# Side-chain swaps in a nanobody against a Cellulomonas PKD domain-containing protein

The target was a PKD domain-containing protein from Cellulomonas: MLVTKPVIVFTEPADREFSVALLDAYDVDVIVSPREYSWTFGDGETLTTTDPGRPYPAFDLTHKYSQLGTAQISLTTTWTAKYRVDTDPLLLWRDADGNAVTVHAGVEFEVIELRSKLVG

The starting nanobody, numbered sequentially along its chain, was: QVQLQESGGGLVQPGGSLRLSCAASGTTDIFNVMGWYRQAPGKERELVASIIMDMLKLYAESVEGRFTISRDNVKNTLYLQMNSLKPEDTAMYYCRDHINNSWGQGTQVTVSS

The two are predicted to dock like this:
């Protein structure tokens, strides 16, 4: 019987902010916000959610492997953005079109069986 | 280190089109900011277009509606599609990576009848 402990997944749920100076013509402020998280577990399973998860002990996102061997967890984050250009006389925040996607791959690891009894 | 190489410039008649390419080599930031700039003889270098995270595209007023910036992340290549070219667009065009503060060598665009 294969017995594996659940793996906890989480990421930081933070908007990211930056500013870009485009020569002397424009200063642009940008806020990017995560919209969706898609986890892949290396065993053909995926988890797509808007929940960033939480670390131990308050975790709420887990995955349990049913097969032994090498696995790798990856996170694809879909971002939306809004921006403000300093030459806009109203300084309004505007929604950017489309989405940006980032992919972060974790370190490869070995899924192993936990044995609960000593042989002999 | 990011290295940038422009290509696609040339001589074209007014009203014509050109597509500039900027091949990037080396590691690039996932939250990247890229741009096209140009410099005509006797003038200061000026912004033509910028693309921020493949989401936000900004254009100089003089080229809006005629030029389109885009990026192919598989080829790690930045593009500038230039339509309805005018003699005033004649300049050396430069690619820039704002995160790494890197510039390409430039590619010449000449619009002349």
């Amino acid at each position: 019987m294969l017995v594996t402990k659940p793996v906890i997944v989480f990421t930081e749920p933070a908007d990211r902010e930056f500013s870009v100076a485009l020569l002397d013509a424009y200063d642009v402020d940008v806020i990017v916000s995560p919209r969706e998280y898609s986890w892949t577990f290396g065993d053909g399973e995926t988890l797509t959610t808007t929940d960033p998860g939480r670390p131990y002990p308050a975790f709420d996102l887990t995955h349990k492997y049913s097969q032994l061997g090498t696995a790798q967890i990856s996170l694809t984050t879909t971002w939306t953005a809004k921006y403000r250009v300093d030459t806009d006389p109203l300084l309004l925040w505007r929604d950017a079109d489309g989405n940006a996607v980032t992919v972060h791959a974790g370190v490869e690891f070995e899924v192993i069986e936990l044995r609960s009894k000593l042989v002999g | 280190q990011v290295q940038l190489q422009e290509s696609g410039g040339g001589l074209v008649q007014p009203g014509g089109s050109l597509r500039l390419s900027c091949a990037a080599s080396g590691t690039t930031d996932i939250f990247n900011v890229m741009g096209w700039y140009r410099q005509a003889p006797g003038k200061e270098r000026e912004l033509v277009a910028s693309i921020i995270m493949d989401m936000l595209k900004l254009y100089a007023e003089s080229v809006e509606g005629r030029f389109t910036i885009s990026r192919d992340n598989v080829k790690n290549t930045l593009y500038l599609q230039m339509n309805s070219l005018k003699p005033e667009d004649t300049a050396m065009y430069y690619c820039r990576d704002h995160i790494n503060n890197s510039w390409g060598q430039g590619t010449q665009v000449t619009v002349s009848s």

All structures and changes in binding described here were computed predictions, and none was checked by experiment.

Trial 1. S50H, in CDR2, ranked lower than the starting design, which remained the current lead. The serine had rested against target L22, and with histidine there the nanobody could not be placed reliably. A ring may simply have been too large for the space beside that leucine.

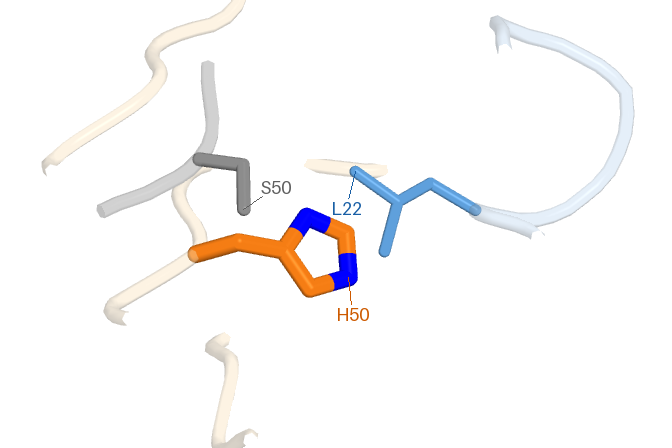
S50H beside target L22, with the old side chain in gray, the new one in orange and the target residue in blue. Dashes in these pictures mark polar contacts in a single prediction; a bond that most other predictions lack is treated as absent in the text.

Trial 2. S50Y+M53W+M55Q scored far below the current lead and gave no dependable pose. Binder M53 had touched target F18 and V32, while M55 had lain across target T80, A81, A96, N99 and A100. Crowding by the new aromatic rings and a polar amide replacing methionine were both plausible causes.

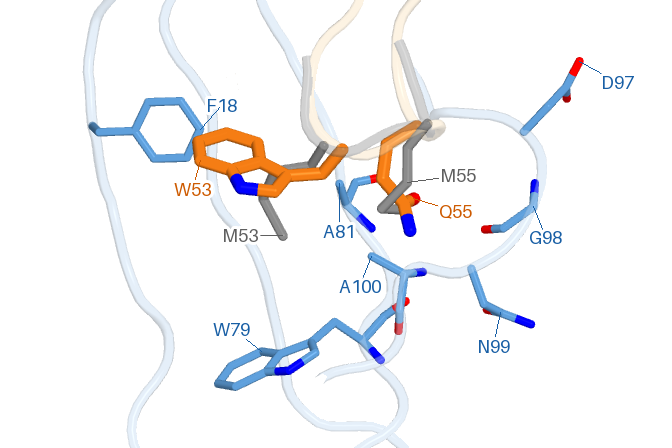
M55Q and M53W overlaid on the earlier pose, near target F18, W79, A81 and N99.

Trial 3. I30L+I52W+M55Q was expected to reduce affinity sharply. Binder I30 had contacted target T102, and I52 had fitted against target F18 and V28. The variant's position was uncertain, but tryptophan may have overfilled the hydrophobic site at 52, and M55Q again came under suspicion.

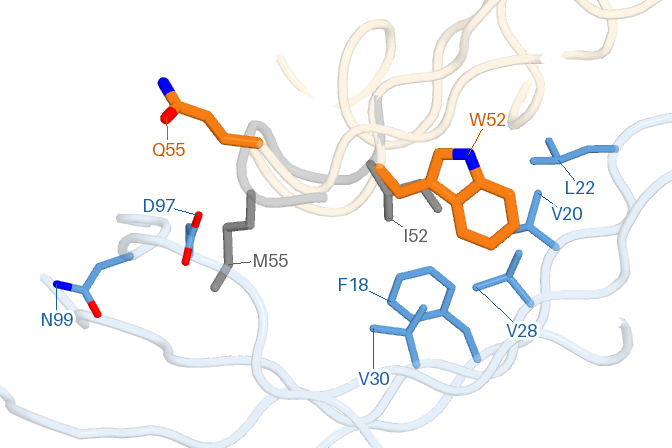
M55Q and I52W superimposed on the earlier pose, with target F18, V20, V28 and N99.

Trial 4. F31W+I52V+L56D ranked far lower than the current lead, and no convincing complex emerged. Binder F31 had sat against target R16, V32 and W79, and L56 against target Y83. Burying a carboxylate by that tyrosine would probably be costly, although its effect could not be separated from the larger ring at 31 or the shorter side chain at 52.

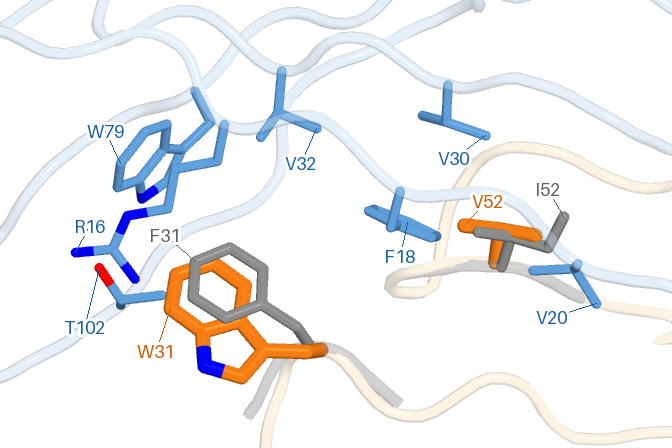
F31W and I52V placed on the earlier pose, among target R16, F18, V32 and W79.

Trial 5. L56I was predicted to be strongly beneficial, and the variant became the current lead. Leucine had reached only target Y83, whereas isoleucine kept that contact and added target V30 and A96. The two side chains are isomers of similar hydrophobicity, so the gain probably came from shape, with the branch nearer the backbone fitting this patch more closely.

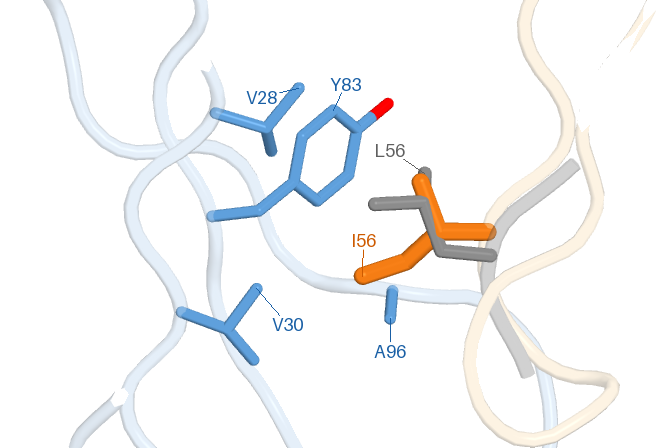
L56I with target V28, V30, Y83 and A96.

Trial 6. I30L+M53V+M55W scored far below the current lead. Binder L30 still met target T102, and V53 kept target F18 and V32 while adding target V30. W55 retained most of the methionine's neighbors, lost target N99 and formed a hydrogen bond to the backbone of target D97. These contacts did not explain so large a drop.

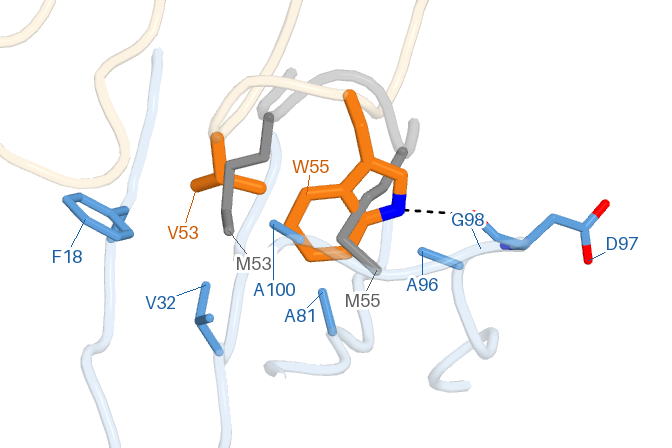
M55W and M53V near target F18, V32, A81, A96 and D97.

Trial 7. I30V+V33T+D54S ranked higher, and all three swaps joined L56I in the current lead. Binder V30 touched target T102 as isoleucine had, and T33, similar in shape to valine but more polar, stayed against target V20. Position 54 lost a negative charge but had no persistent contact before or after. With the partners unchanged, the source of the gain was unclear.

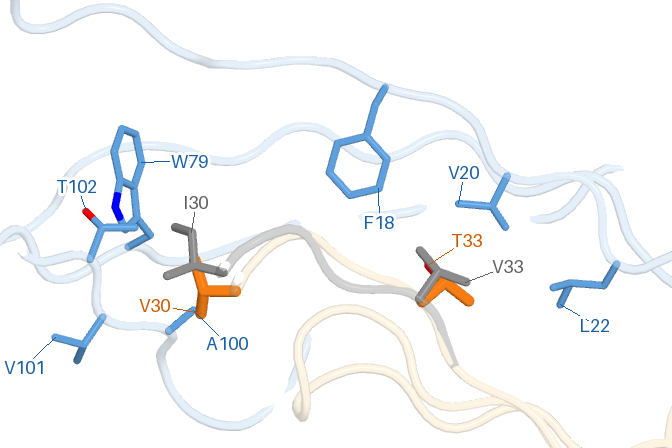
I30V and V33T with target F18, V20, W79 and T102.

Trial 8. T33W+M55K+Y59W was predicted to be highly deleterious, and the model settled on no reliable arrangement. Tryptophan at 33 may have collided with target V20, while lysine brought a charge to the largely nonpolar site of binder M55. Binder Y59 had hydrogen-bonded to target Y26 through the backbone, an interaction that a new side chain need not have broken.

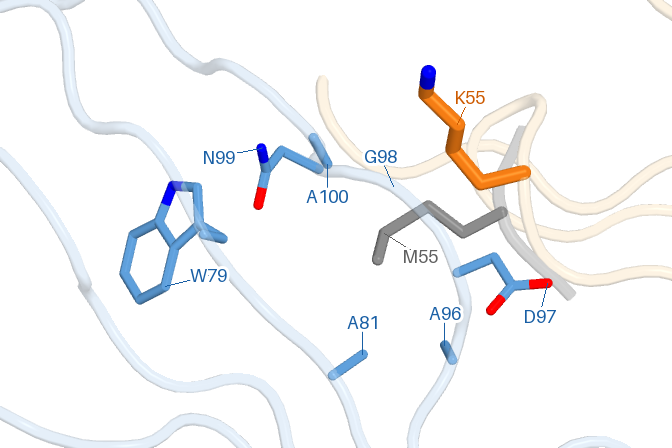
M55K overlaid on the earlier pose, beside target W79, A81 and A96 through A100.

Trial 9. T28I, in CDR1, was predicted to be neutral and was not kept. Neither threonine nor isoleucine made lasting contact with the target, so the added hydrophobic surface presumably had nothing to bury itself against.

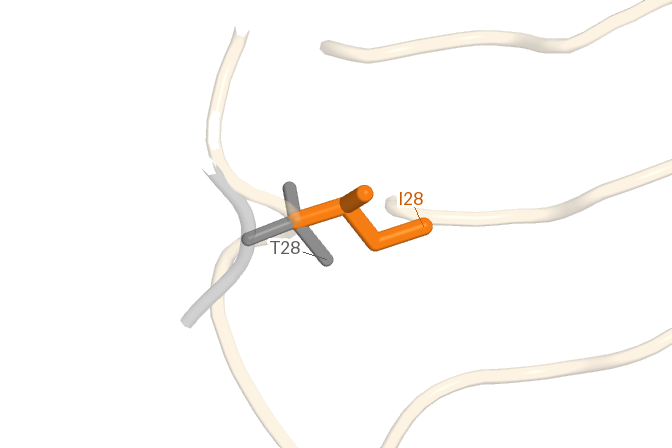
T28I, with no target residue near enough to draw.

Trial 10. M34L scored about level with the current lead, which stayed unchanged. Neither side chain engaged the target consistently, and exchanging one hydrophobic residue for another of similar size apparently mattered little to the interface.

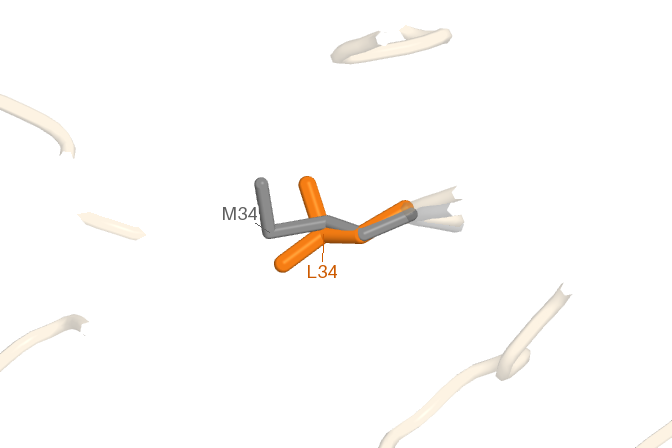
M34L, with no target residue within drawing distance.

Trial 11. For T33S+I56R+L58Q, a large loss of affinity was predicted, and the pose was unreliable. Binder I56 had nestled against target V30, Y83 and A96, L58 against target Y26, and T33 against target V20. Putting a charge and an amide on the aromatic and aliphatic surface under 56 and 58 seemed the likeliest problem, though no swap was isolated.

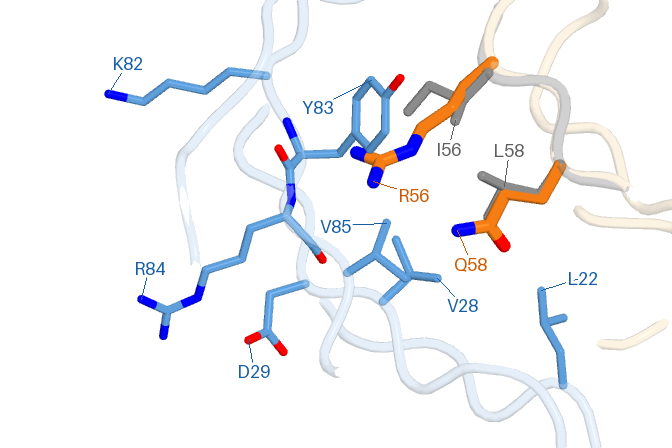
I56R and L58Q superimposed on the earlier pose, with target L22, V28, Y83 and V85.

Trial 12. T33S+M55L+H98F was inferior to the current lead by the score. Binder S33 only grazed target V20, and L55 lost target T80, A81 and A100, touching just the loop residues A96, G98 and N99. F98 added target L22 to the histidine's contact with V20. Elsewhere, binder Y37 gained a hydrogen bond to the backbone of target L23, I52 traded target F18 for L22, M53 traded target V32 for V30, and S50 left target L22. The new contacts apparently did not make up for those lost.

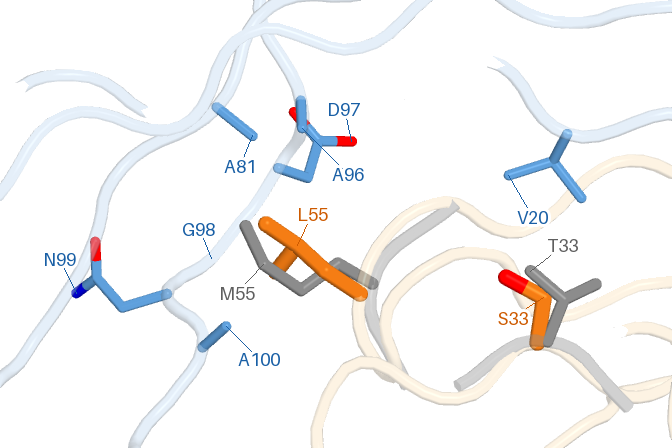
M55L and T33S near target V20, A81, A96, G98 and N99.

Trial 13. M34L+M53A+H98V was expected to enhance affinity, and this variant took over as the current lead. The new side chains themselves made only light contact, A53 with target F18, V32 and A100, and V98 with target A21 and L22. Binder I52 gained target V20 and L58 gained target V85, while M55 and I56 both lost target A96. Since M34L alone had been neutral, the smaller residues at 53 and 98 may have let their neighbors settle more favorably, but neither could be credited separately.

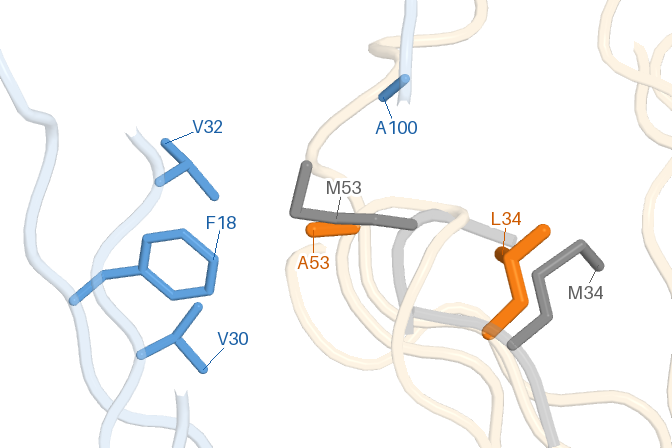
M53A and M34L with target F18, V30, V32 and A100.

Trial 14. T33S+S50D+I52V ranked about the same as the current lead and was not carried forward. Binder S33 skimmed target V20 and L22 as threonine had, and D50 stayed against target L22 despite its charge. V52 held target F18 and V20 but fell short of V28. New contacts from binder F31 to target F18, and from binder L58 and V98 to target L22, may have compensated.

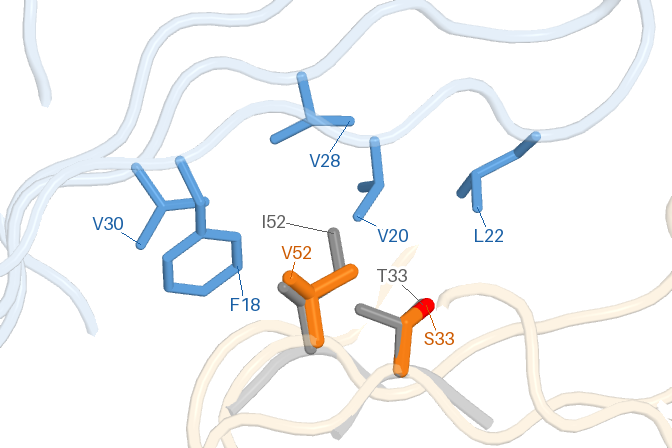
I52V and T33S among target F18, V20, L22, V28 and V30.

Trial 15. F31N left predicted affinity essentially unchanged, so the current lead kept its phenylalanine. That ring had covered target R16, V32, W79 and T102, whereas asparagine met only target F18. However, binder V30 picked up target V32 and W79, and binder D29 formed a salt bridge with target R16. CDR1 thus seemed able to cover the same patch with other side chains.

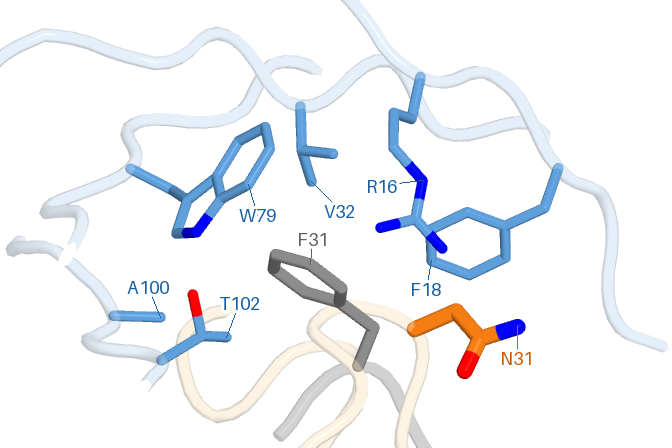
F31N with target R16, F18, V32, W79 and T102.

Trial 16. S50G was predicted to be neutral and was not adopted. Glycine scarcely reached target L22, where serine had rested, but binder L58 came into contact with that leucine. Together with the histidine, tyrosine and aspartate variants, this suggested that position 50 tolerated small side chains much more readily than rings.

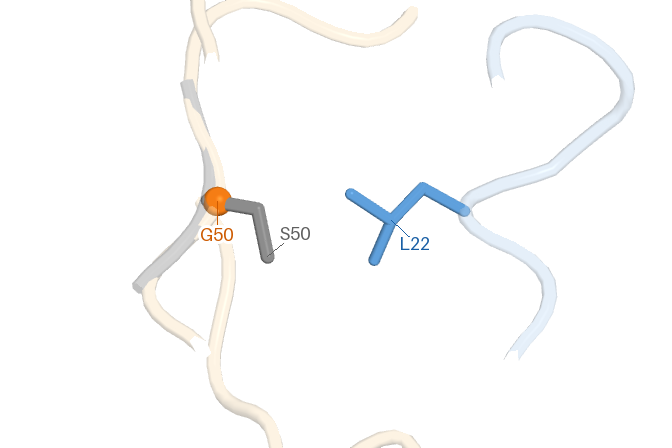
S50G next to target L22.

Trial 17. S50G+I56G+R96Q scored far below the current lead. Binder G56 lost target V30 and only brushed target Y83 and A96, G50 lost target L22, and Q96 gave up the arginine's faint contact with target A21 and L23. Binder I52 shifted from target F18 and V20 to target V30, while F31 gained target F18 and T33 gained target L22. Because S50G alone had been neutral, removing the side chain at 56 was the main suspect, although R96Q may have contributed.

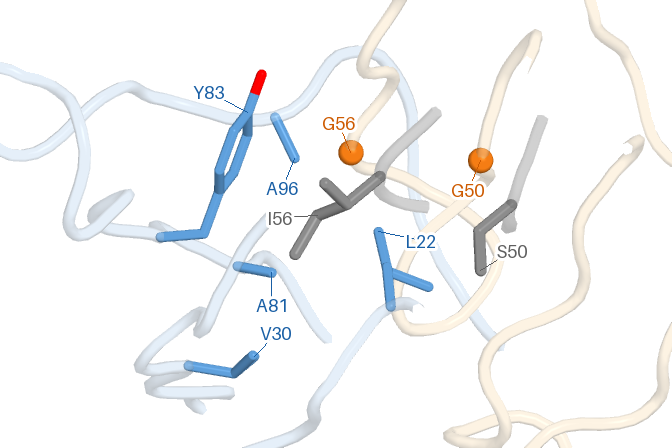
I56G and S50G with target L22, V30, A81, Y83 and A96.

The best design overall came from trial 13. It carried I30V+V33T+M34L+M53A+D54S+L56I+H98V, ranked far higher than the start and had a confidently modelled interface. Its sequence was: QVQLQESGGGLVQPGGSLRLSCAASGTTDVFNTLGWYRQAPGKERELVASIIASMIKLYAESVEGRFTISRDNVKNTLYLQMNSLKPEDTAMYYCRDVINNSWGQGTQVTVSS

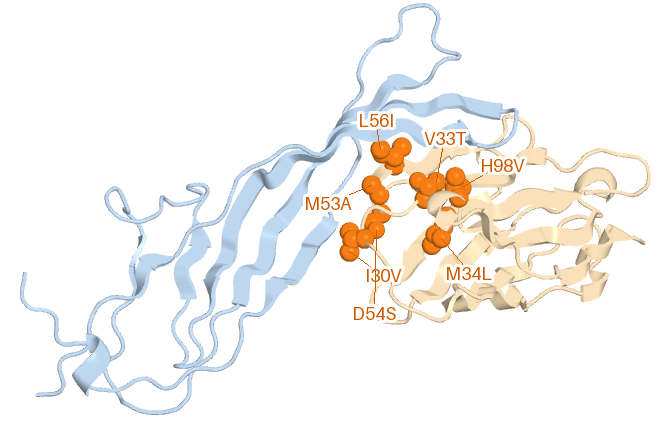
The whole final complex, with the target in pale blue, the binder in pale orange and the side chains that differ from the start as orange spheres.

The predictions favored a closely fitted, mostly hydrophobic surface against the target's strands, carried largely by CDR2. The clearest preference was for isoleucine at binder 56, against target V30 and Y83. A branched aliphatic residue suited 52, on target F18, V20 and V28, and leucine suited 58, on target Y26 and V85. Methionine looked safest at 55, across target T80, A81, N99 and A100: every variant replacing it ranked lower, though always with other swaps present.

Around this core, binder V30 and F31 covered the patch formed by target R16, V32, W79 and T102, although the ring at 31 was replaceable. Framework Y37 and R45 met target L23, and L47 met target L22, A25 and Y26, but these positions were never varied. Binder Y59 added a backbone hydrogen bond to target Y26.

The predictions also favored small side chains at binder 33, 50 and 53. They argued against a ring at 50 and, on the less direct evidence of combined swaps, against tryptophan at 33, 52, 53 or 55, charged or polar residues at 55, 56 or 58, and glycine at 56.